Designing a small binder against a phosphoglucomutase/phosphomannomutase family protein

Target, a phosphoglucomutase/phosphomannomutase family protein from Chloroflexota, possibly one domain of it: MNPGFNGIHPEPIERHLKPLLLEISSGRYQIGLATDGDADRIGAVDPSGRFIDPHAIMALLVEYLVHERGMRGSIVKTVSTTQMLNRLASRYSLELHETPVGFNHISALMMREPVLLGGEESGGISILGHIPEGDGLLMGMLLVEMIASRGKTLTTLLNDLMAAPDIGPFYYARVDQSVRPFNKKTLVTGLMGALPPALASHPLTHVSDRDGVKYTLDDDSWLLIRPSGTEPVLRIYAEGRTEAQVKTLLHEGVELAQRQIAALS
Starting binder, a minibinder of 78 residues: SRWDFAFTLDFVLAVGDRHDGRLALMFLDGDDWFMLLVRIDPDNRLVVELRSNDDDTTTAEMQVEADRLYHFRVRFRR

Folding the sequences together gives this model.
């Protein structure tokens, strides 16, 4: 329905959930899990029909692994992944590393140090004591163990986590914007040279050009404008404290990107 | 093949009463999917069903006991 430029991009696993949602709605399931064909990635659906995305899964697993399993280690996340992990790292006094997009960057850190959990927004997740590859089946079985141990649904567990003032709430969305071919370095340089003082009425506190341009705000919300490696597409990601803020961030991100592309001859 | 994998389910049933425990796990490859459906029926009968978008279904059942560890190996080939 919505005409907006390219619309909100659903996660790959989320696009294909209809058969699982129908099965969940037909019975008394405690959990629905979805993985891809080589079982590298994970998504979940709880009895209410709510999609529990990889951001939520990672946050829930860190909480479970530290609090219930007594495990420790650093957290590794890509630039496009939830701030809930940053806040959990702070809560439990764990080191946090942020990497460019790509599980290979997470794997490299897992080879060098004890990483409690490493993951990215697309659903590849691994944990301490496992090989440094995404493992959707292991993550799914850990979620089953967690709900059995806690006696609560994923929705209840996630709502409780997000209601904690030191953790959440956070909402996430992404849009992909088709654009004319452009020079990727020139776009990033242009964005870095023309920083707005605020986004969605919140001042910037940090800006990174590690992978695209990531603007972090004073409420820990963020906007990421990231060129695709092979297509004339910009990936614009946002995480905010409300759904309305996410929509505003995405809109302002599209405008920033289009302004810079227009400035290129 | 892209559908040739195996895994092991390890679980301990905390079954002292009759609860319907149900889990669905879906594997996706584009528009193709299959589901592993795991449930415990009221008579402590474990049912494992493999169902595909082609309506193929395979079922295995066994009687289970509370607080016993079970190892399930699942193999799927296309």
């Amino acid at each position: 329905m919505n005409p907006g430029f390219n619309g909100i991009h659903p996660e790959p696993i989320e696009r294909h959930l209809k058969p699982l949602l129908l099965e969940i709605s037909s019975g008394r399931y405690q959990i629905g899990l979805a993985t891809d064909g080589d079982a590298d990635r994970i998504g979940a659906v709880d009895p209410s029909g709510r999609f529990i995305d990889p951001h939520a899964i990672m946050a829930l697993l860190v909480e479970y692994l530290v609090h219930e399993r007594g495990m420790r280690g650093s957290i590794v996340k890509t630039v496009s992944t939830t701030q809930m992990l940053n806040r959990l790292a702070s809560r439990y006094s764990l080191e946090l590393h942020e990497t460019p997009v790509g599980f290979n960057h997470i794997s490299a850190l897992m080879m060098r140090e004890p990483v409690l959990l490493g993951g990215e927004e697309s659903g590849g997740i691994s944990i301490l004591g496992h090989i440094p590859e995404g493992d959707g089946l292991l993550m799914g079985m850990l979620l089953v163990e967690m709900i059995a141990s806690r006696g609560k649904t994923l929705t209840t567990l996630l709502n409780d986590l997000m209601a904690a003032p030191d953790i959440g709430p956070f909402y996430y969305a992404r849009v992909d914007q088709s654009v004319r071919p452009f020079n990727k370095k020139t776009l990033v340089t242009g964005l870095m040279g023309a920083l707005p003082p605020a986004l969605a009425s919140h001042p910037l506190t940090h800006v990174s050009d590690r992978d695209g341009v990531k603007y972090t705000l004073d409420d820990d919300s963020w906007l990421l404008i990231r060129p695709s490696g092979t297509e004339p597409v910009l990936r614009i990601y946002a995480e905010g404290r409300t759904e309305a803020q996410v929509k505003t961030l995405l809109h302002e991100g599209v405008e920033l990107a289009q302004r810079q592309i227009a400035a290129l001859s | 093949s892209r559908w040739d994998f195996a895994f092991t389910l390890d679980f301990v049933l905390a079954v002292g009463d009759r609860h319907d425990g149900r889990l669905a796990l879906m594997f996706l490859d584009g528009d193709d999917w299959f589901m592993l459906l795991v449930r415990i029926d009221p008579d402590n009968r474990l049912v494992v069903e493999l169902r595909s978008n082609d309506d193929d279904t395979t079922t295995a059942e066994m009687q289970v006991e509370a607080d016993r560890l079970y190892h399930f190996r699942v193999r799927f080939r296309r």

Every structure and every outcome below is computed, not measured; whether any of these designs really binds is unknown.

The site on the target has three parts. One is a helical stretch with a greasy face (L17, P19, L20) and charged neighbours (R15, E23). Next come a loop, R28 to Q30, and a strand, I31 to T35. Beyond them lies a second helical region offering L137, M141 and V144. The binder's second strand, residues 23 to 28, runs along the target's strand and forms backbone hydrogen bonds with I31, L33, T35 and G37. Binder residues F7 and L9 face the second helical region, W33 and M35 cover P19, and R51 forms a salt bridge with the target's E23. Each candidate below is compared with the working design, the best found up to that point.

The first candidate combines R22Y and F27Q. In the binder's loop, R22 packs against the target's R28 and Y29 and bonds to Q30 through its backbone; on strand 2, F27 packs against T35 and L137. The predicted verdict on the pair is essentially unchanged binding, so the working design stays as it is. Y22 keeps a backbone bond to Q30 but loses the packing, while Q27 gives up its greasy contacts for a hydrogen bond to the backbone of G37. The new polar contact may offset some of the lost packing.

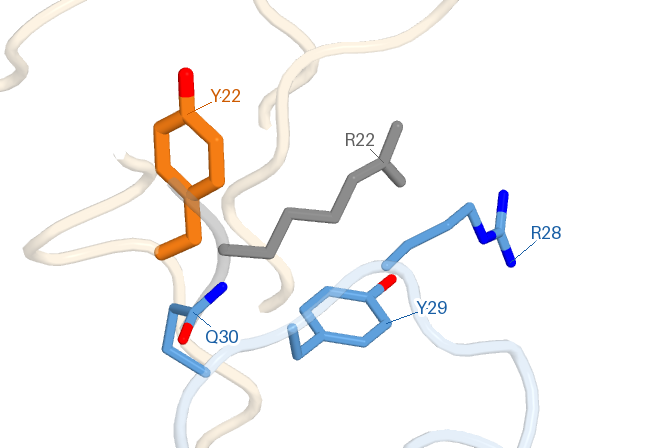
R22Y in close-up, with the old side chain in gray, the new one in orange and the target's R28, Y29 and Q30 in blue. Only one of the repeated predictions is pictured each time, with dashes for its possible hydrogen bonds; the text follows the consensus of the predictions, so the two can differ.

The next candidate carries L23F and L25I, both on strand 2, where each leucine packs against the target's L33. Probably, the pair leaves the binder holding the target more tightly, as modelled, and both changes are carried forward. F23 now packs against M141 and V144, and I25 touches L33 and L137. The larger aromatic ring plausibly helps by covering more of the greasy second helical region, though the two changes are not separated.

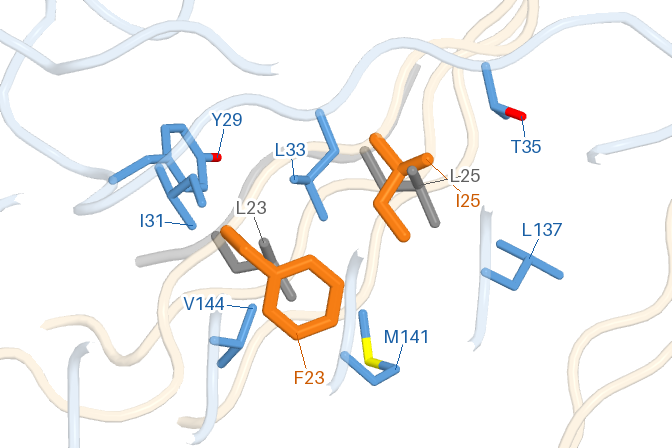
L23F and L25I in close-up, near the target's L33, L137, M141 and V144.

A24E and L28M come next. A24 is a small residue in the middle of strand 2, bonded through its backbone to the target's I31 and L33; L28 packs against H16 and pairs with T35 and G37. Binding to the target is predicted to be greatly diminished by this pair, which is dropped. The model no longer settles on a trustworthy placement of the binder, so there are no new contacts to read. A large, charged side chain in place of alanine is a likely problem, but L28M cannot be excluded.

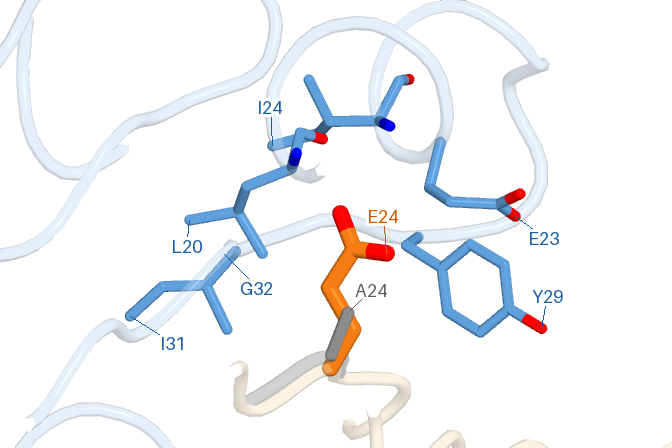
A24E in close-up, with the target's L20, E23, I24, Y29 and I31 nearby.

N44L is tried alone. N44 sits on strand 4 of the binder and has no steady contact with the target. In the modelling, the change appears to boost binding, and it joins the working design. L44 does not touch the target either. Elsewhere, the binder's H19 now packs against G151 and the backbone of R18 bonds to Q30, but why a distant leucine should bring this about is not explained by the contacts.

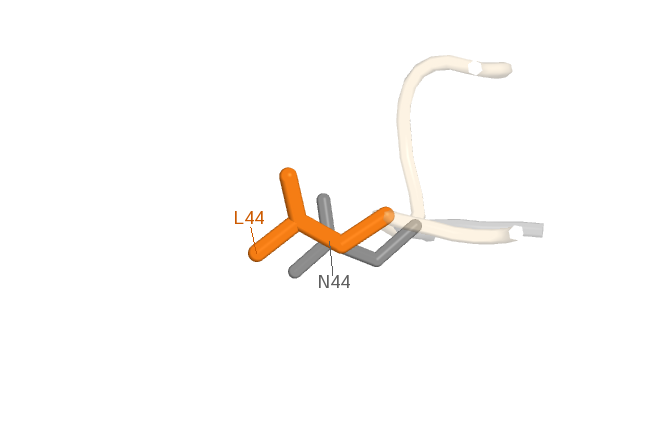
N44L in close-up, with no target residue close enough to be drawn.

L28N is then paired with R39E. L28 has the contacts already described; R39, on strand 3, packs against the target's R28 and Y29 and hydrogen-bonds to Y29, despite lying near the like charge of R28. Set against the working design, this candidate is predicted to bind more weakly, and it is set aside. N28 keeps the packing on H16 and the backbone pairing, whereas E39 has no steady contact with the target. The lost contacts at position 39 are the more visible cost.

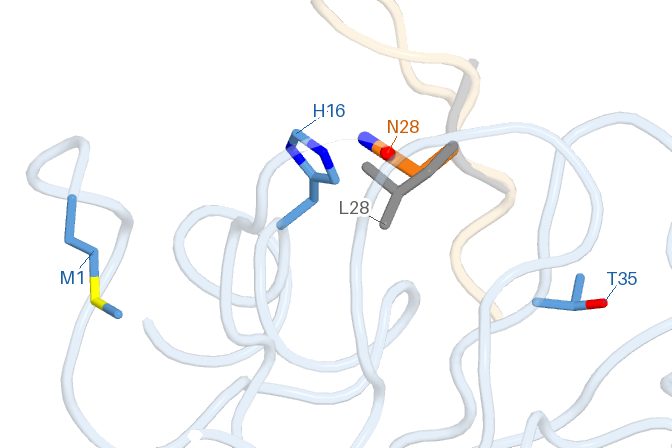
L28N in close-up, with the target's M1, H16 and T35.

R39E is also examined by itself, replacing the same contacts with R28 and Y29. The predicted verdict is reduced binding, and R39 is kept. This time E39 does form a salt bridge with the target's R28, yet the packing and the hydrogen bond to Y29 are gone. Matching the opposite charge apparently does not make up for what the arginine provides.

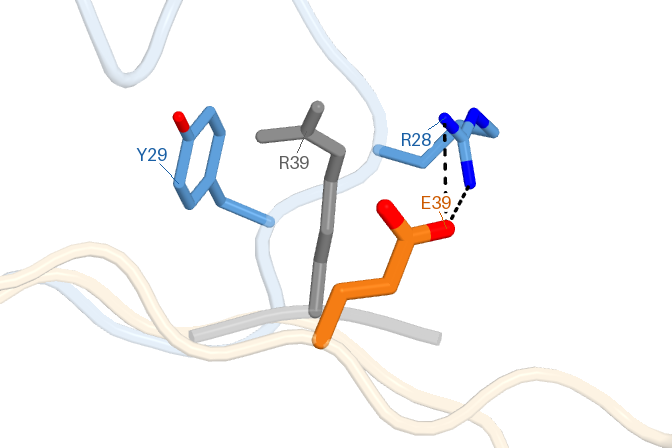
R39E in close-up, beside the target's R28 and Y29.

G21L and F27V are made together. The backbone of G21, in the loop before strand 2, bonds to the target's Q30; F27 packs against T35 and L137. Probably, the pair leaves the binder gripping the target less tightly, by prediction, and neither change is kept. L21 only grazes V144 and loses the bond to Q30, while V27 still meets T35 but not L137. The smaller valine offers less greasy surface, which may contribute, as may the change at G21.

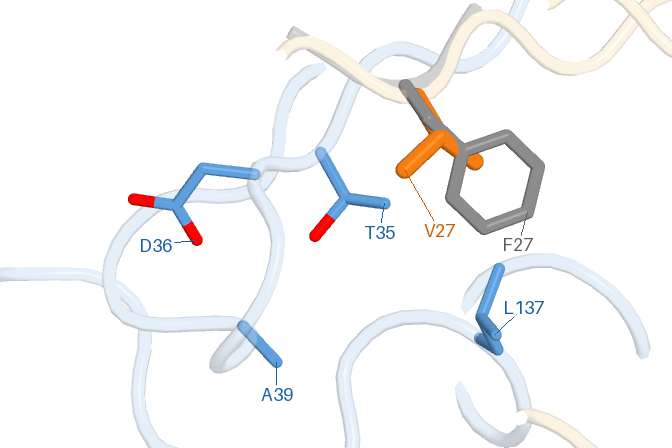
F27V in close-up, with the target's T35, D36, A39 and L137.

The same two positions are revisited with G21A and F27Y, again replacing the Q30 bond and the packing on T35 and L137. Predicted binding is diminished by this pair too, and the working design stands. A21 has no steady contact with the target, and Y27 packs against T35 alone. The recurring loss of the glycine's bond to Q30 may matter, but position 27 changes each time as well.

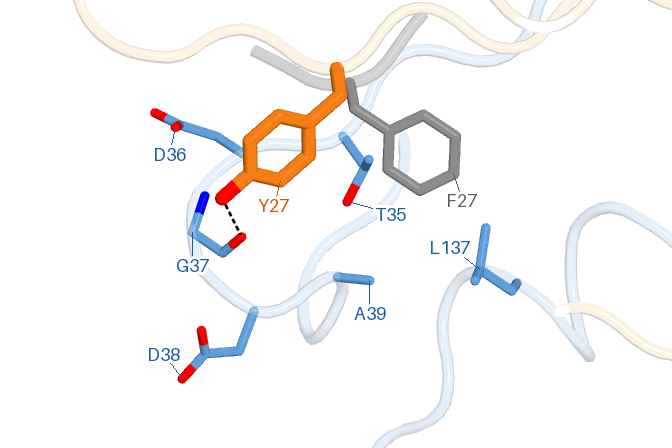
F27Y in close-up, with the target's T35, G37, A39 and L137.

M26G and W33K remove two greasy side chains. M26, on strand 2, packs against the target's L17, P19 and L20 and pairs with L33 and T35; W33, on strand 3, packs against P19. The pair appears to compromise predicted binding severely, and it is rejected. No dependable placement of the binder emerges. Losing both greasy side chains at once is a plausible cause, but the share of each is unknown.

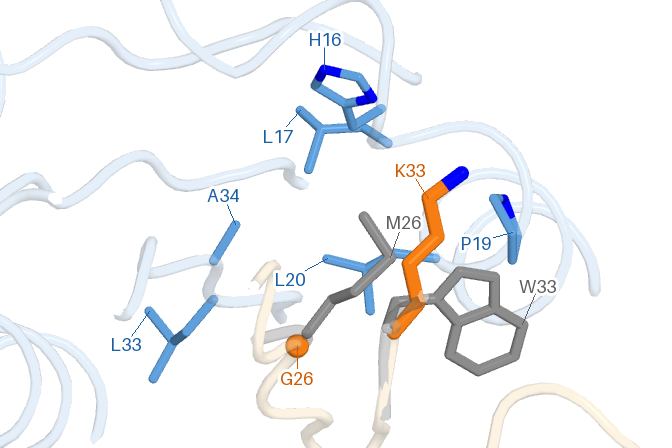
M26G and W33K in close-up, near the target's L17, P19, L20 and L33.

M26D and D31Y follow. M26 has the contacts just given; D31, in a loop, forms a salt bridge with the target's R15 and a hydrogen bond to H16. Candidate and working design are predicted to bind about equally well, so nothing is carried forward. D26 keeps its backbone pairing and still packs against L20, while Y31 has no steady contact. The contacts do not explain why such losses cost so little.

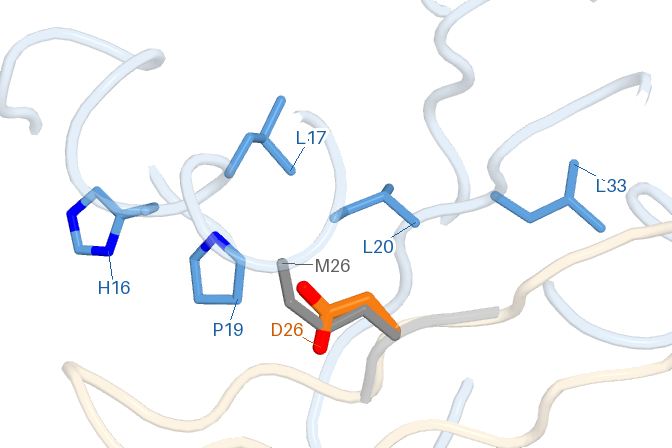
M26D in close-up, with the target's L17, P19, L20 and L33.

A24P and L28Q return to strand 2, where A24 bonds to I31 and L33 and L28 packs against H16 and pairs with T35 and G37. The predicted verdict is sharply reduced binding, and the pair is discarded. P24 packs against several target residues, including L20, I24 and Y29, but keeps only the backbone bond to L33; Q28 retains its pairing and turns to I13. Proline has no backbone N–H to offer, which may be why the pairing suffers.

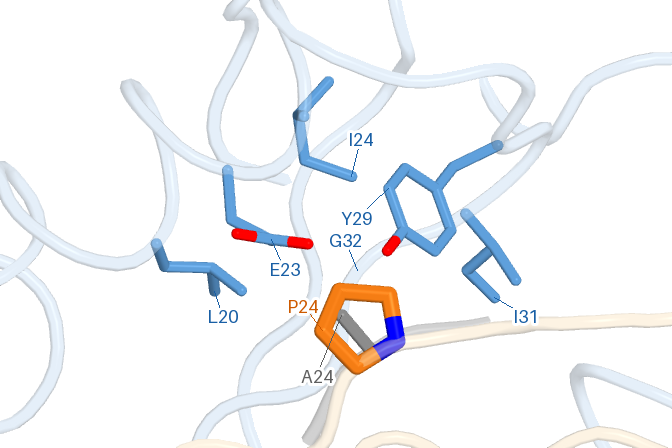
A24P in close-up, with the target's L20, E23, I24, Y29 and I31.

I25L and R51H are tested together. I25 packs against the target's L33; R51, on strand 4, bridges to E23 but also lies near the like charge of R28. Probably, the pair leaves the binder holding on more tightly, as predicted, and both changes are carried forward. L25 still packs against L33, while H51 only brushes E23. Easing the repulsion near R28 may help, though the salt bridge is lost and the two effects cannot be separated.

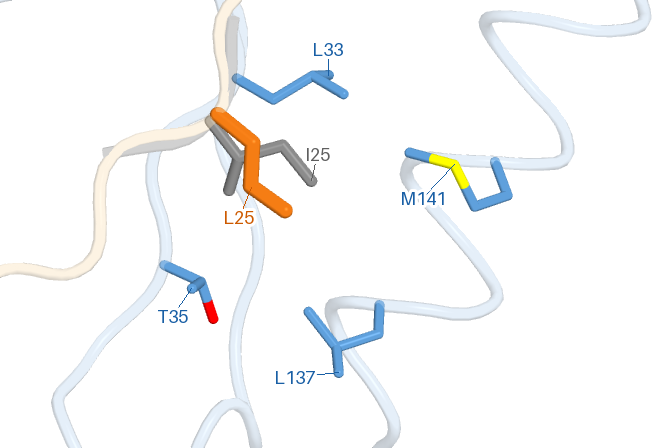
I25L in close-up, with the target's L33, T35, L137 and M141.

R18Q and H51Y come next. R18, in a loop, bonds to the target's Q30 through its backbone; H51 has only its slight contact with E23. Predicted binding is essentially unaffected, and the working design is retained. Q18 makes the same backbone bond and Y51 the same slight contact, which fits the similar result.

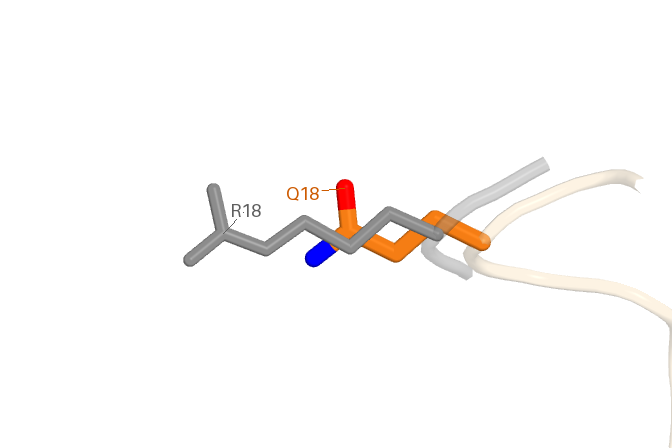
R18Q in close-up, with no target residue close enough to be drawn.

H19T is combined with M26V. H19 packs against G151 and hydrogen-bonds to its backbone; M26 packs against L17 and L20 and pairs with L33 and T35. The pair appears to weaken binding in the model, and it is not adopted. T19 touches Q30, I147 and G151 without the hydrogen bond, and V26 meets L20 and A34 but not L17. Either loss could contribute.

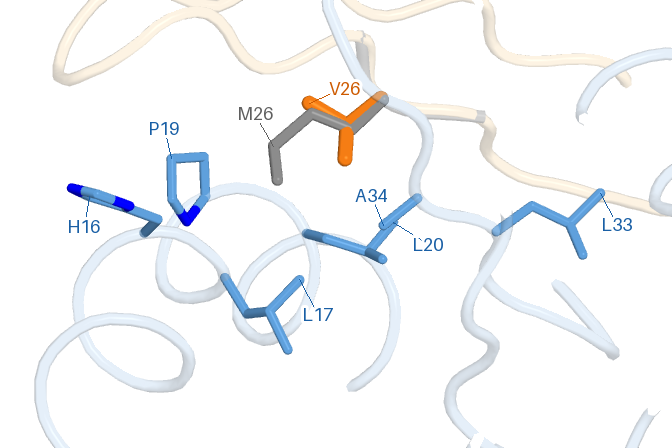
M26V in close-up, with the target's L17, P19, L20, L33 and A34.

The best design overall is therefore the one carrying L23F, N44L and R51H, with position 25 back to its original leucine. It is predicted to bind far better than the starting binder.

Final binder: SRWDFAFTLDFVLAVGDRHDGRFALMFLDGDDWFMLLVRIDPDLRLVVELHSNDDDTTTAEMQVEADRLYHFRVRFRR

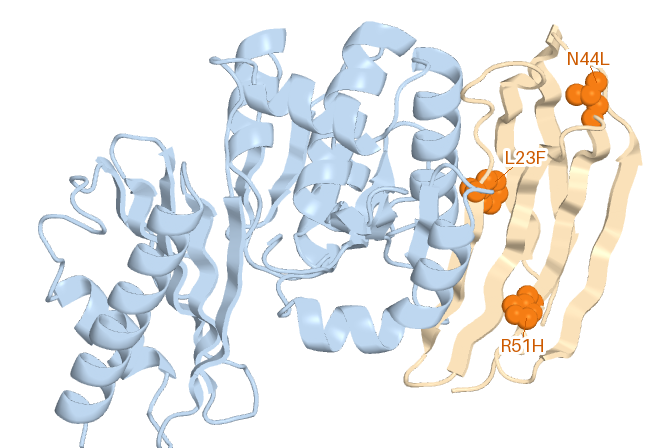
The whole final complex, with the target in pale blue, the binder in pale orange and the side chains that differ from the start as orange spheres.

For this target, the predictions favor a binder strand that pairs cleanly with I31 to G37. Position 24 on that strand seems best left as a small alanine: glutamate and proline both accompany severe losses, though always alongside a change at 28. Position 23 appears to suit a large aromatic residue facing M141 and V144, while leucine and isoleucine both look workable at 25.

Position 39 gives the clearest lesson, since R39E is tested alone: keep the arginine that engages Y29, even with R28 close by. Glycine at 21 looks worth keeping for its bond to Q30, although both replacements come with changes at F27. At 27 itself, phenylalanine covers T35 and L137, but glutamine is tolerated in one pairing, so the need for an aromatic ring is unproven.

Against L17, P19 and L20, greasy residues at 26 and 33 make sense, and losing both together is best avoided. Yet aspartate at 26 is tolerated in another pairing, so that position is no strict rule. At 51, a salt bridge to E23 seems dispensable. N44L, finally, is a reminder that a residue far from the target can matter for reasons the contacts do not show.